This is a nanobody design exercise against a bacterial DUF1801 domain-containing protein.

Target sequence: MVALTHGSKSEIQAIRSLILGADPSISEGIKWNAPSFRTTEYFATTNLREKNGVGVVLHLGAKVREIPPGGMTIDDPEKLLQWLAKDRAALALTDMNDFNAKKAAFLGIIRSWITYV

Starting nanobody, numbered sequentially along the chain: QVQLVESGGGLVQAGGSLRLSCAASGYSISSYNMGWFRQAPGKEREGVAAMDGNDGDALYADSVKGRFTISRDKGKNTVYLQMDSLKPEDTATYYCAAAYIGPLFLGYDHWGQGTQVTVSS

Here is the predicted structure of the unmutated complex.
């Protein structure tokens, strides 16, 4: 994120730190022209085109893989995720207050998500 | 100034194959995430295949995995969709699209005009 200068920079850094801190196997890179995170495969990509903040799309990468019938089972009691497909879900954060309110639930989602990667 | 032109659509029998082409101008396809989308009458447009512009990794909708292949020729600045084992439910208008930044099937804001694919039983 060399040229990041918009008002969501704090939120992006907080998301980065939270995701990288979720498990020691997680590393960062650029995928889909956006800051992204991986274990064996990329599973999270920031969405810098969100109108009101910063988004993250959780996914299972570009490789063909098998998932359970009916999709992934992710415990999301606070309904942070908007499912886009059986293997993809989006989450948005409007500001740092919103991040702080969601971070514990988001961390749990990340830890559960990477078990499918 | 970014322009995308699809070709290669047509009528084909179930089990057959087609290859769609998307000629891009006004930019290098290596600078964008390139994707194929489709829309059948009365349905929402859906992502079919996408390719990361930097490394060429491909993503597919579940309904087409193993049957469709996205590829590119950087020298011709062209993206392709090879469609094999076609089914009647693949009948749709297919669109080529480009996204400068955006995960997977999101953030596409440059679109071709579409090419019709009709698969008969």
């Amino acid at each position: 994120m060399v040229a990041l200068t918009h008002g969501s920079k704090s939120e992006i850094q907080a998301i980065r730190s939270l995701i990288l801190g979720a498990d020691p196997s997680i590393s960062e890179g650029i995928k889909w022209n956006a800051p992204s995170f991986r274990t064996t495969e990329y599973f999270a990509t920031t969405n810098l085109r969100e109108k009101n903040g910063v988004g993250v799309v959780l996914h299972l990468g570009a490789k063909v893989r098998e998932i359970p019938p009916g999709g992934m089972t992710i415990d999301d009691p606070e309904k942070l995720l908007q499912w886009l497909a059986k293997d993809r879900a989006a989450l948005a954060l409007t500001d740092m207050n919103d991040f702080n309110a969601k971070k514990a639930a988001f961390l749990g989602i990340i830890r559960s998500w990477i078990t499918y990667v | 100034q970014v322009q995308l032109v699809e070709s290669g659509g047509g009528l084909v029998q179930a089990g057959g194959s087609l290859r769609l082409s998307c000629a891009a101008s006004g930019y290098s396809i290596s600078s964008y995430n390139m994707g194929w989308f489709r829309q059948a009458p009365g349905k929402e447009r859906e992502g079919v295949a996408a390719m990361d512009g930097n490394d060429g990794d491909a993503l597919y909708a579940d309904s087409v995995k193993g049957r469709f292949t996205i590829s590119r020729d950087k020298g011709k600045n062209t993206v392709y969709l090879q469609m094999d084992s076609l089914k009647p439910e693949d009948t749709a208008t297919y669109y080529c699209a480009a996204a400068y930044i955006g995960p997977l099937f999101l953030g596409y804001d440059h679109w071709g005009q579409g090419t019709q694919v009709t698969v008969s039983s």

Every structure and every effect on binding described here comes from computation, not from an experiment.

## Variant 1: P103G and L104G

What happens if two neighbors in CDR3, the nanobody's third binding loop, both become glycine, through the swaps P103G and L104G?

Prediction: this variant is less likely to bind, by the model, so the starting design remains the running best. In that design, Pro103 rests against the target's Thr45, Asn47 and Val57, while Leu104 covers Trp32, His59 and Arg88. With both side chains gone, the model no longer settles on a placement it trusts. A likely reason is the lost hydrophobic surface, though the pair can't say which position matters more.

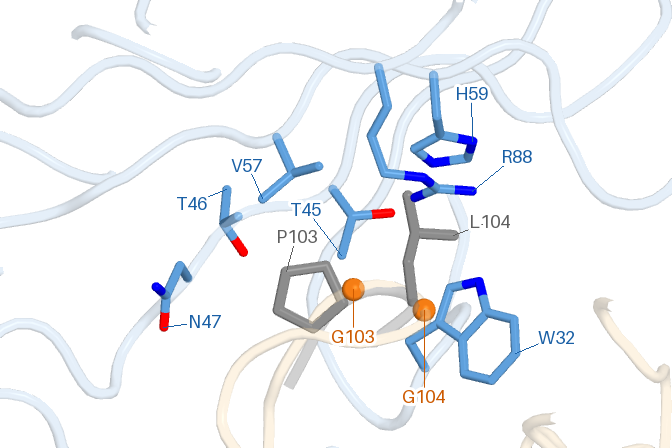
The swaps P103G and L104G, with old side chains in gray, new ones in orange, and the target's Trp32, Thr45, Asn47, Val57, His59 and Arg88 among the residues in blue. The close-ups each come from a single predicted structure, whose polar contacts are dashed; the description keeps to bonds found in a majority of the models.

## Variant 2: I101Y

Ile101 also sits in CDR3. Does the larger, aromatic side chain of I101Y help or hurt?

Prediction: the effect is positive, and I101Y joins the running best. Ile101 touches only the target's Arg49. Tyr101 keeps that contact and adds Leu48. The gain probably comes from size, since a bigger side chain can cover more of the target.

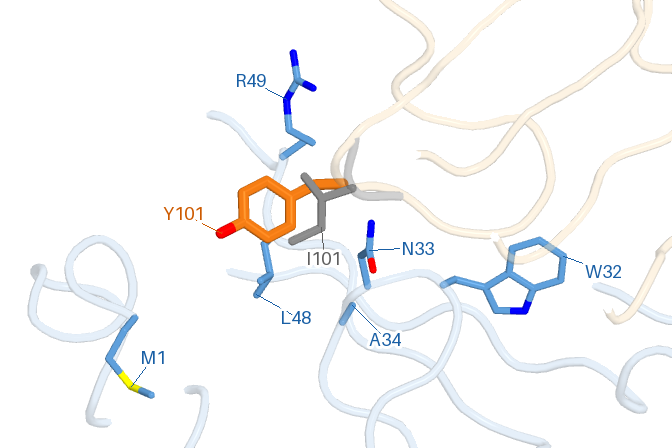
The swap I101Y near the target's Trp32, Asn33, Leu48 and Arg49.

## Variant 3: S31V, L104M and G107P

Three swaps come together here: S31V in CDR1, and L104M and G107P in CDR3. How does the combination fare?

Prediction: harmful, so none of the three is kept. Positions 31 and 107 hold their backbone hydrogen bonds, to the target's Asn33 and Arg49 respectively. The visible losses are around position 104, where Met104 has only a faint contact with Arg88 in place of leucine's contacts with Trp32, His59 and Arg88. The neighboring Pro103 also lets go of Asn47 and Val57. The weaker hydrophobic contact may explain the result, but the three swaps are not separated.

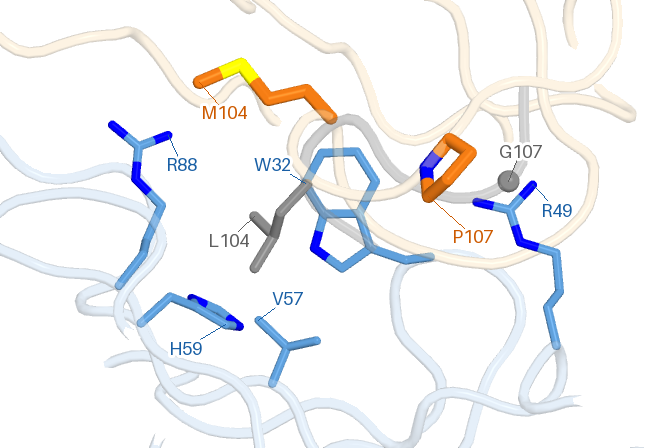
The swaps L104M and G107P beside the target's Trp32, Arg49, Val57, His59 and Arg88.

## Variant 4: P103G and G107N

P103G returns, this time alongside G107N, a few residues further along CDR3. What does this pairing do?

Prediction: the effect is strongly positive, and both swaps enter the running best. Gly103 gives up nearly all of proline's contacts. Asn107, however, keeps the backbone hydrogen bond to the target's Arg49, and its side chain adds a hydrogen bond to Asn47 and contact with Arg49. Leu104 also gains Thr45 while losing Arg88. The new polar side chain at 107 plausibly helps, but the share owed to P103G is unknown.

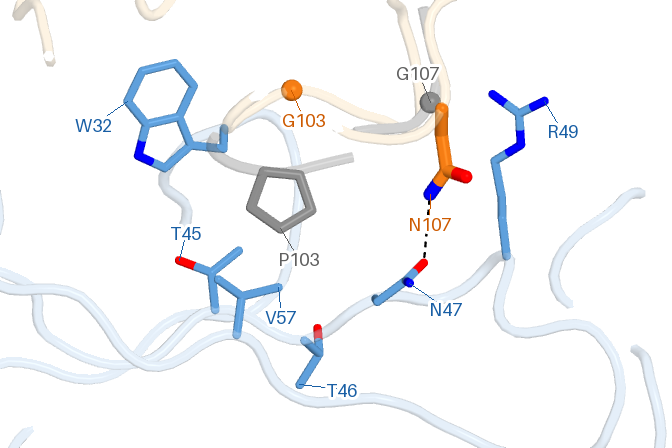
The swaps P103G and G107N among the target's Trp32, Thr45, Thr46, Asn47, Arg49 and Val57.

## Variant 5: Y101I and L104G

Can the running best accept isoleucine at 101 again, through Y101I, if L104G is made too?

Prediction: this variant is much less likely to bind, by the model, and the running best is unchanged. Tyr101 had contacts with the target's Leu4 and Arg49 and a backbone hydrogen bond to Arg49; Ile101 makes only glancing contacts. Leu104 had covered Trp32, Thr45, Val57 and His59, and glycine leaves little of that. Two side chains shrink at once, which probably costs contact area, but the damage can't be divided between them.

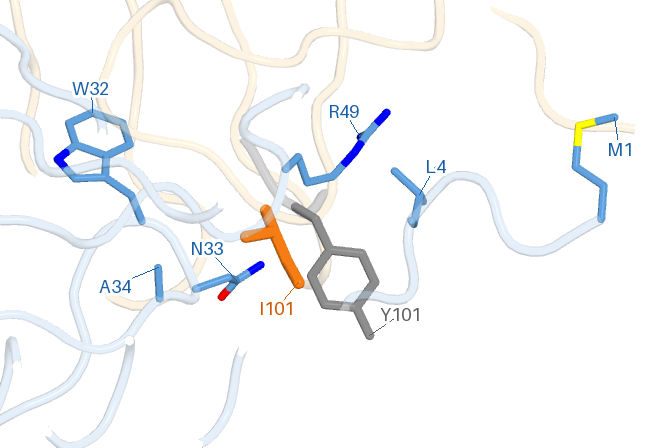
The swap Y101I near the target's Leu4, Trp32, Asn33, Ala34 and Arg49.

## Variant 6: Y100T and L104A

Would smaller side chains do at two CDR3 positions, with Y100T and L104A?

Prediction: very harmful, so neither swap is carried forward. Tyr100 contributes a backbone hydrogen bond to the target's Asn33, and Leu104 lies over Trp32, Thr45, Val57 and His59. The model finds no dependable placement for the variant, so its new contacts can't be read. Alanine's small size is a likely part of the problem, though Y100T changes at the same time.

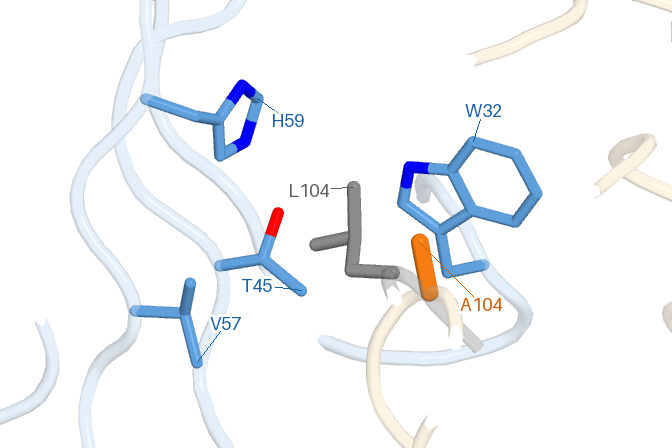
The swap L104A beside the target's Trp32, Thr45, Val57 and His59.

## Variant 7: N33R and N107G

This variant places a long, positively charged side chain in CDR1 with N33R, and restores the starting residue in CDR3 with N107G. Is the binding site tolerant of both?

Prediction: the effect is strongly negative, and the running best stands. Asn33 rests on the target's Trp32 and its side chain hydrogen-bonds to that residue's backbone. Asn107 bonds to Asn47 and Arg49. The variant has no trustworthy modelled placement. Arginine may simply be too large for asparagine's place, but the loss of Asn107 could contribute as well.

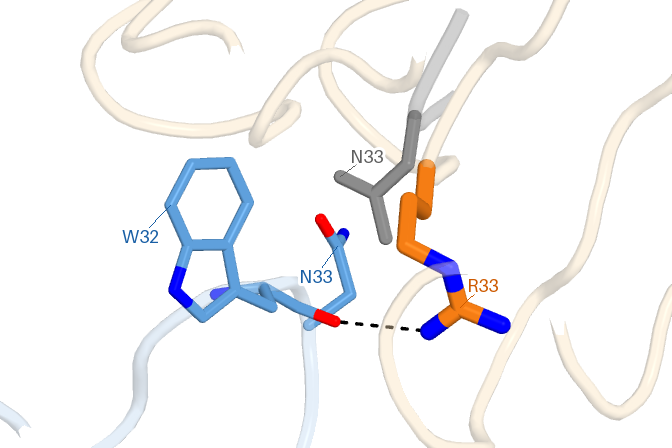
The swap N33R beside the target's Trp32 and Asn33.

## Variant 8: D52S and D57N

Two aspartates in CDR2 lose their charge here, through D52S and D57N. Can polar but neutral side chains stand in for them?

Prediction: much less likely to bind, by the model; both aspartates stay. Asp52 touches the target's Lys31 and Trp32 and hydrogen-bonds to the backbone of Trp32, while Asp57 forms a salt bridge with Lys31. No reliable pose emerges for the variant. The simplest inference is that removing two negative charges near a lysine weakens the attraction.

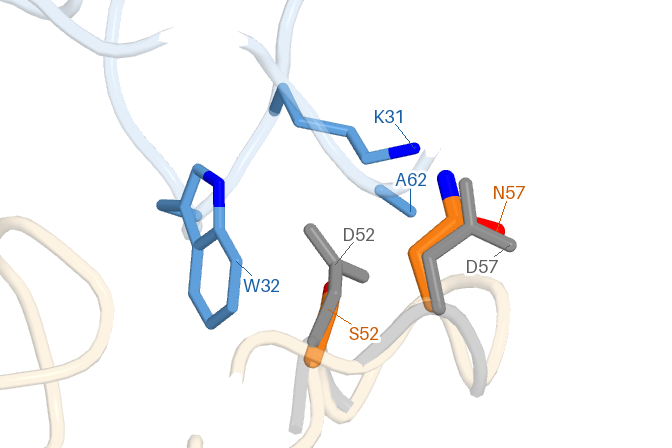
The swaps D52S and D57N, with the variant laid onto the earlier design's pose, near the target's Lys31, Trp32 and Ala62.

## Variant 9: D52W and L104D

What if CDR2 gains a bulky aromatic with D52W, while CDR3 gains a charge with L104D?

Prediction: very harmful, and the running best is kept. The first swap removes the aspartate that meets the target's Lys31 and Trp32. The second puts a charge where leucine had covered Trp32, Thr45, Val57 and His59. Again the model reaches no confident placement. Both changes probably clash with the chemistry of their surroundings, but they are tested only as a pair.

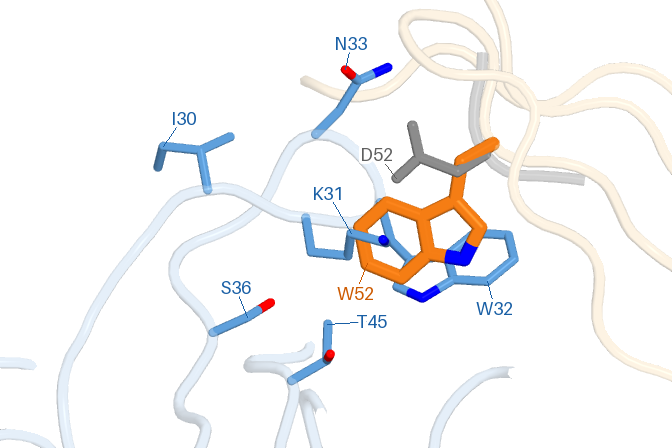
The swap D52W, with the variant laid onto the earlier design's pose, near the target's Lys31, Trp32, Asn33 and Thr45.

## Variant 10: Y100T

Y100T appears again, now by itself. Is Tyr100's large ring needed?

Prediction: the effect is negative, so Tyr100 stays. The contacts explain this only in part. Thr100 keeps the backbone hydrogen bond to the target's Asn33, and Tyr101 even gains contact with Asn33, but Asn107 loses its backbone hydrogen bond to Arg49. The smaller side chain may support the loop less well.

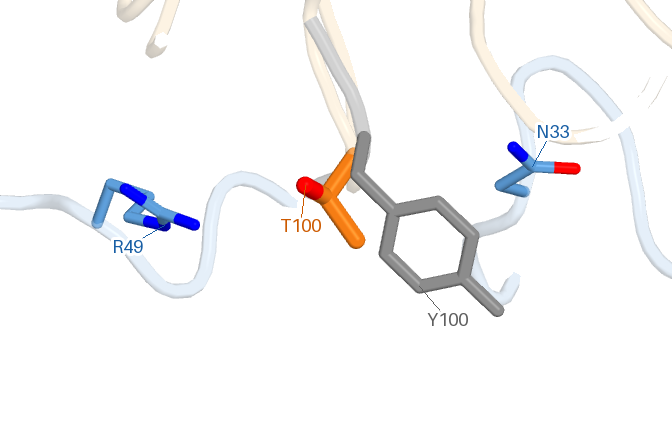
The swap Y100T near the target's Asn33 and Arg49.

## Variant 11: M51V and D52W

D52W is tried with a different partner, its CDR2 neighbor M51V. Does the change of company matter?

Prediction: this variant is much less likely to bind, by the model, and the running best does not move. Met51 has only a slight contact with the target's Trp32, whereas Asp52 meets both Lys31 and Trp32. The variant's own pose is too uncertain to read. Losing the negative charge beside Lys31 is a plausible cause, though M51V is not cleared.

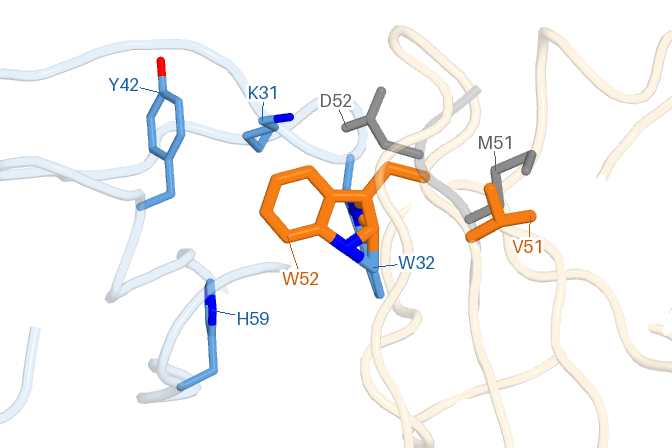
The swaps M51V and D52W near the target's Lys31, Trp32, Tyr42 and His59.

## Variant 12: D52M and F105D

Here CDR2 trades a charge for a flexible hydrophobic side chain with D52M, and CDR3 trades an aromatic for a charge with F105D. Does the interface hold?

Prediction: the effect is strongly negative, so both original residues remain. Asp52 is again the residue that faces the target's Lys31 and Trp32, and Phe105 lies against Arg88. The model offers no pose worth interpreting. Methionine can't replace aspartate's charge, which probably matters, but the part played by F105D is unresolved.

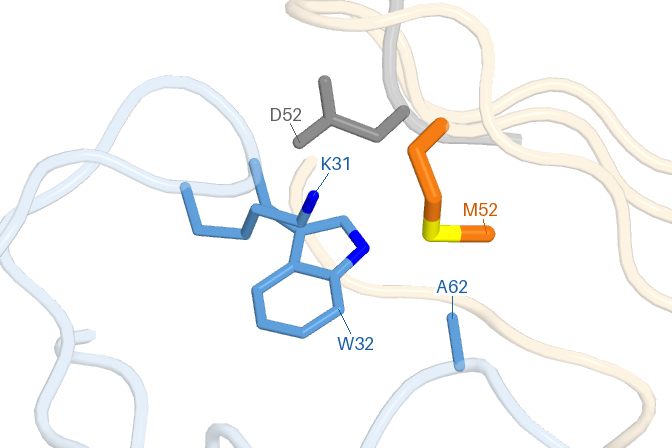
The swap D52M near the target's Lys31, Trp32 and Ala62.

## Variant 13: G102N, L104M and N107T

Three CDR3 positions change together: G102N, L104M and N107T. What do they do as a set?

Prediction: helpful, and all three join the running best. Gly102 had only a slight contact with the target's Trp32. Asn102 forms a backbone-to-backbone hydrogen bond with Trp32, its side chain hydrogen-bonds to the backbone of Thr46 and Leu48, and it touches Asn47 and Arg49. Met104 keeps all four of leucine's contacts. Thr107 loses the bond to Asn47 but holds on to Arg49. The polar side chain at 102 is the likeliest source of the gain, though the trio is not separated.

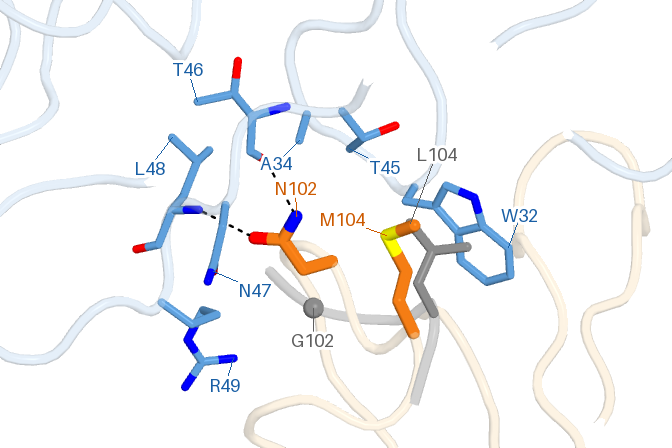
The swaps G102N and L104M among the target's Trp32, Thr45, Thr46, Asn47, Leu48 and Arg49.

## Variant 14: Y100R, Y101G and N102G

Three adjacent CDR3 residues change, with Y100R, Y101G and N102G. Can the loop do without its two tyrosines and the new asparagine?

Prediction: less likely to bind, by the model, so the running best survives. Arg100 keeps the backbone hydrogen bond to the target's Asn33. Gly101 loses contact with Val2, Asn33 and Leu48, gaining only a backbone hydrogen bond to Arg49, and Gly102 drops almost everything Asn102 had. Less side chain probably means less grip, but no single swap can be blamed.

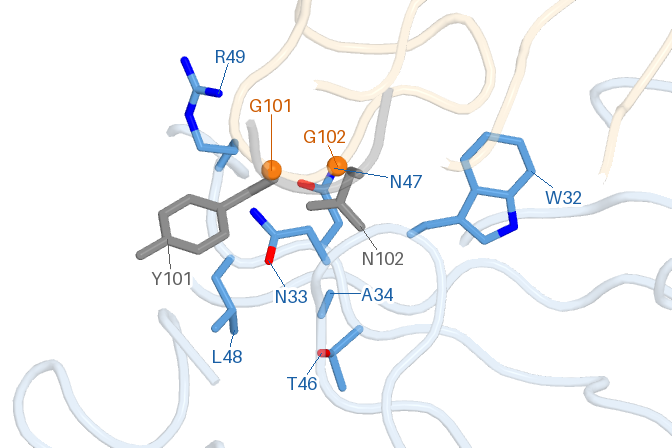
The swaps Y101G and N102G near the target's Trp32, Asn33, Thr46, Asn47, Leu48 and Arg49.

## Variant 15: D57G, N102Q and F105Y

This variant combines D57G in CDR2 with N102Q and F105Y in CDR3. Do these three swaps preserve the interface?

Prediction: very harmful; none is adopted. Gly57 loses the salt bridge to the target's Lys31. Gln102 keeps the backbone bond to Trp32 but not the side-chain bonds to the backbone of Thr46 and Leu48. Tyr105 still lies against Arg88. The lost charge and the lost hydrogen bonds are both reasonable suspects.

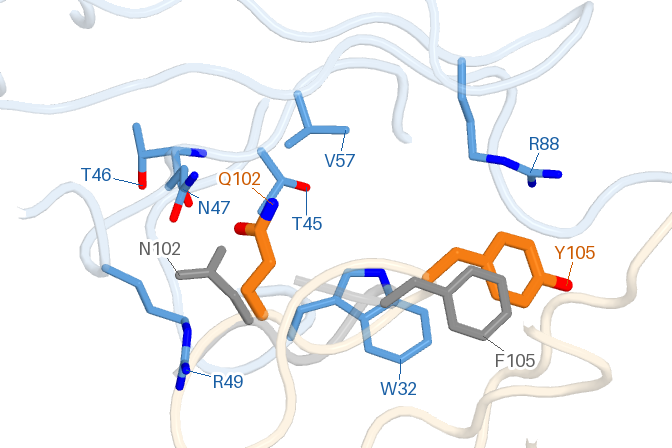
The swaps N102Q and F105Y near the target's Trp32, Thr46, Asn47, Arg49 and Arg88.

## Variant 16: Y101M

Must position 101 be aromatic, or will the long, flexible side chain of Y101M serve?

Prediction: harmless, with about the same expected binding, so Tyr101 stays by default. Met101 keeps the target's Leu48 and gains a backbone hydrogen bond to Arg49, but gives up Val2 and Asn33. These gains and losses may roughly cancel. Reach appears to matter more here than an aromatic ring.

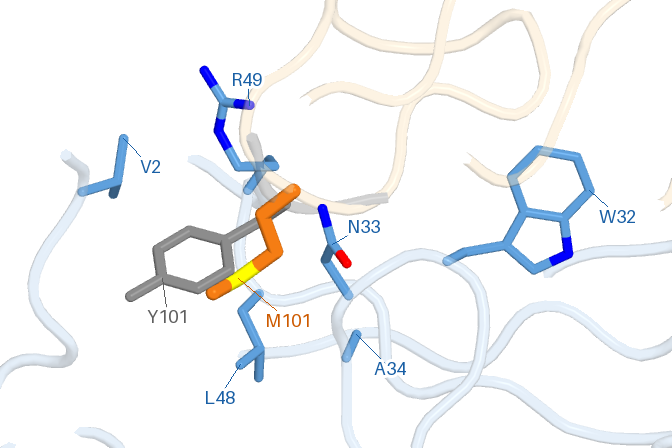
The swap Y101M near the target's Val2, Asn33, Leu48 and Arg49.

## Variant 17: D55E

D55E keeps the negative charge in CDR2 and lengthens the side chain by one carbon. Is charge alone enough?

Prediction: the effect is negative, and Asp55 is retained. Glu55 still forms the salt bridge with the target's Lys31, but Asp52 loses its own salt bridge to the same lysine. The extra length may disturb how these acids share Lys31.

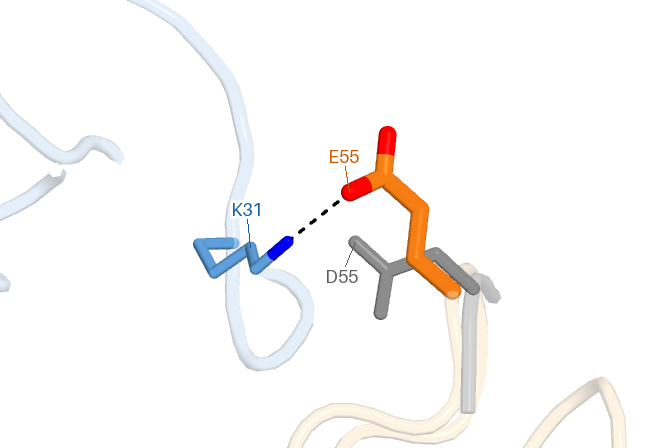
The swap D55E beside the target's Lys31.

## Variant 18: Y101I, N102G and M104L

The last variant returns three CDR3 positions to their starting residues, with Y101I, N102G and M104L. Does the running best depend on them?

Prediction: much less likely to bind, by the model, so the running best is final. Ile101 loses its contacts with the target's Val2, Asn33 and Leu48, keeping only a backbone hydrogen bond to Arg49. Gly102 retains the backbone bond to Trp32 but lacks the side-chain bonds, and Leu104 loses only His59. Most of the loss therefore seems to lie at 101 and 102, though they change together.

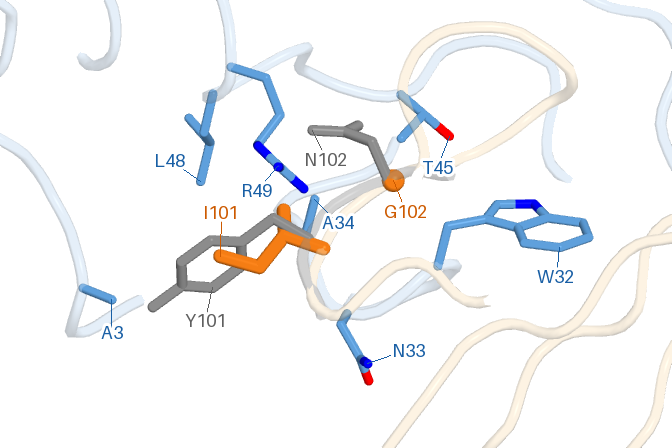
The swaps Y101I and N102G near the target's Trp32, Asn33, Leu48 and Arg49.

## The final design

The overall best is the design from variant 13, which carries I101Y, G102N, P103G, L104M and G107T relative to the start. It is predicted to bind far better than the starting nanobody.

Final nanobody: QVQLVESGGGLVQAGGSLRLSCAASGYSISSYNMGWFRQAPGKEREGVAAMDGNDGDALYADSVKGRFTISRDKGKNTVYLQMDSLKPEDTATYYCAAAYYNGMFLTYDHWGQGTQVTVSS

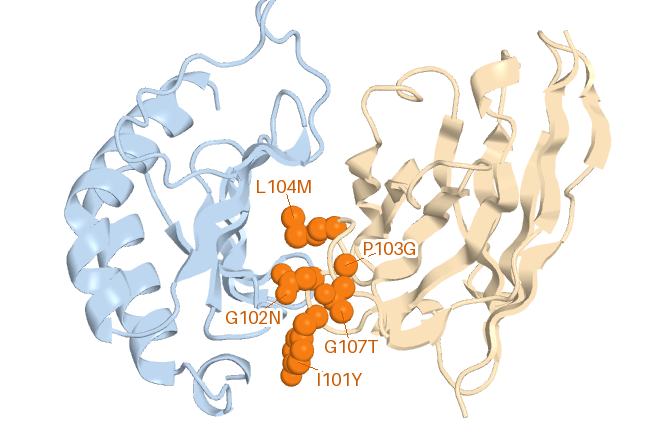
The whole final complex, with the target in pale blue, the binder in pale orange, and the side chains that differ from the start as orange spheres.

## What this target wants from a binder

The predictions favor negative charge in CDR2 facing the target's Lys31. Asp52 is the clearest case: serine, methionine and tryptophan all appear there only in strongly harmful variants, although always with a partner swap. Asp57 looks similar, with the same caveat. At 55, charge alone is not enough, since glutamate does worse than aspartate when tested by itself.

In CDR3, position 101 wants a side chain with reach: tyrosine improves on isoleucine, and methionine matches tyrosine. Tyr100 is worth keeping, even though its contacts don't fully show why. Position 102 appears to favor asparagine, whose side chain can hydrogen-bond to the target's backbone; glycine and glutamine appear in losing combinations. Position 104 seems to need a sizable hydrophobic residue, leucine or methionine, over Trp32, Thr45 and Val57. Glycine, alanine and aspartate there all accompany losses. At 107, asparagine and threonine both feature in improved designs, touching Arg49.

Some questions stay open. P103G appears in both a losing and a winning pair, and the swaps at 31, 33, 51 and 105 are never isolated. The safest course is to avoid stripping charge near Lys31, shrinking the side chains at 101 and 104, or placing a charge at 104.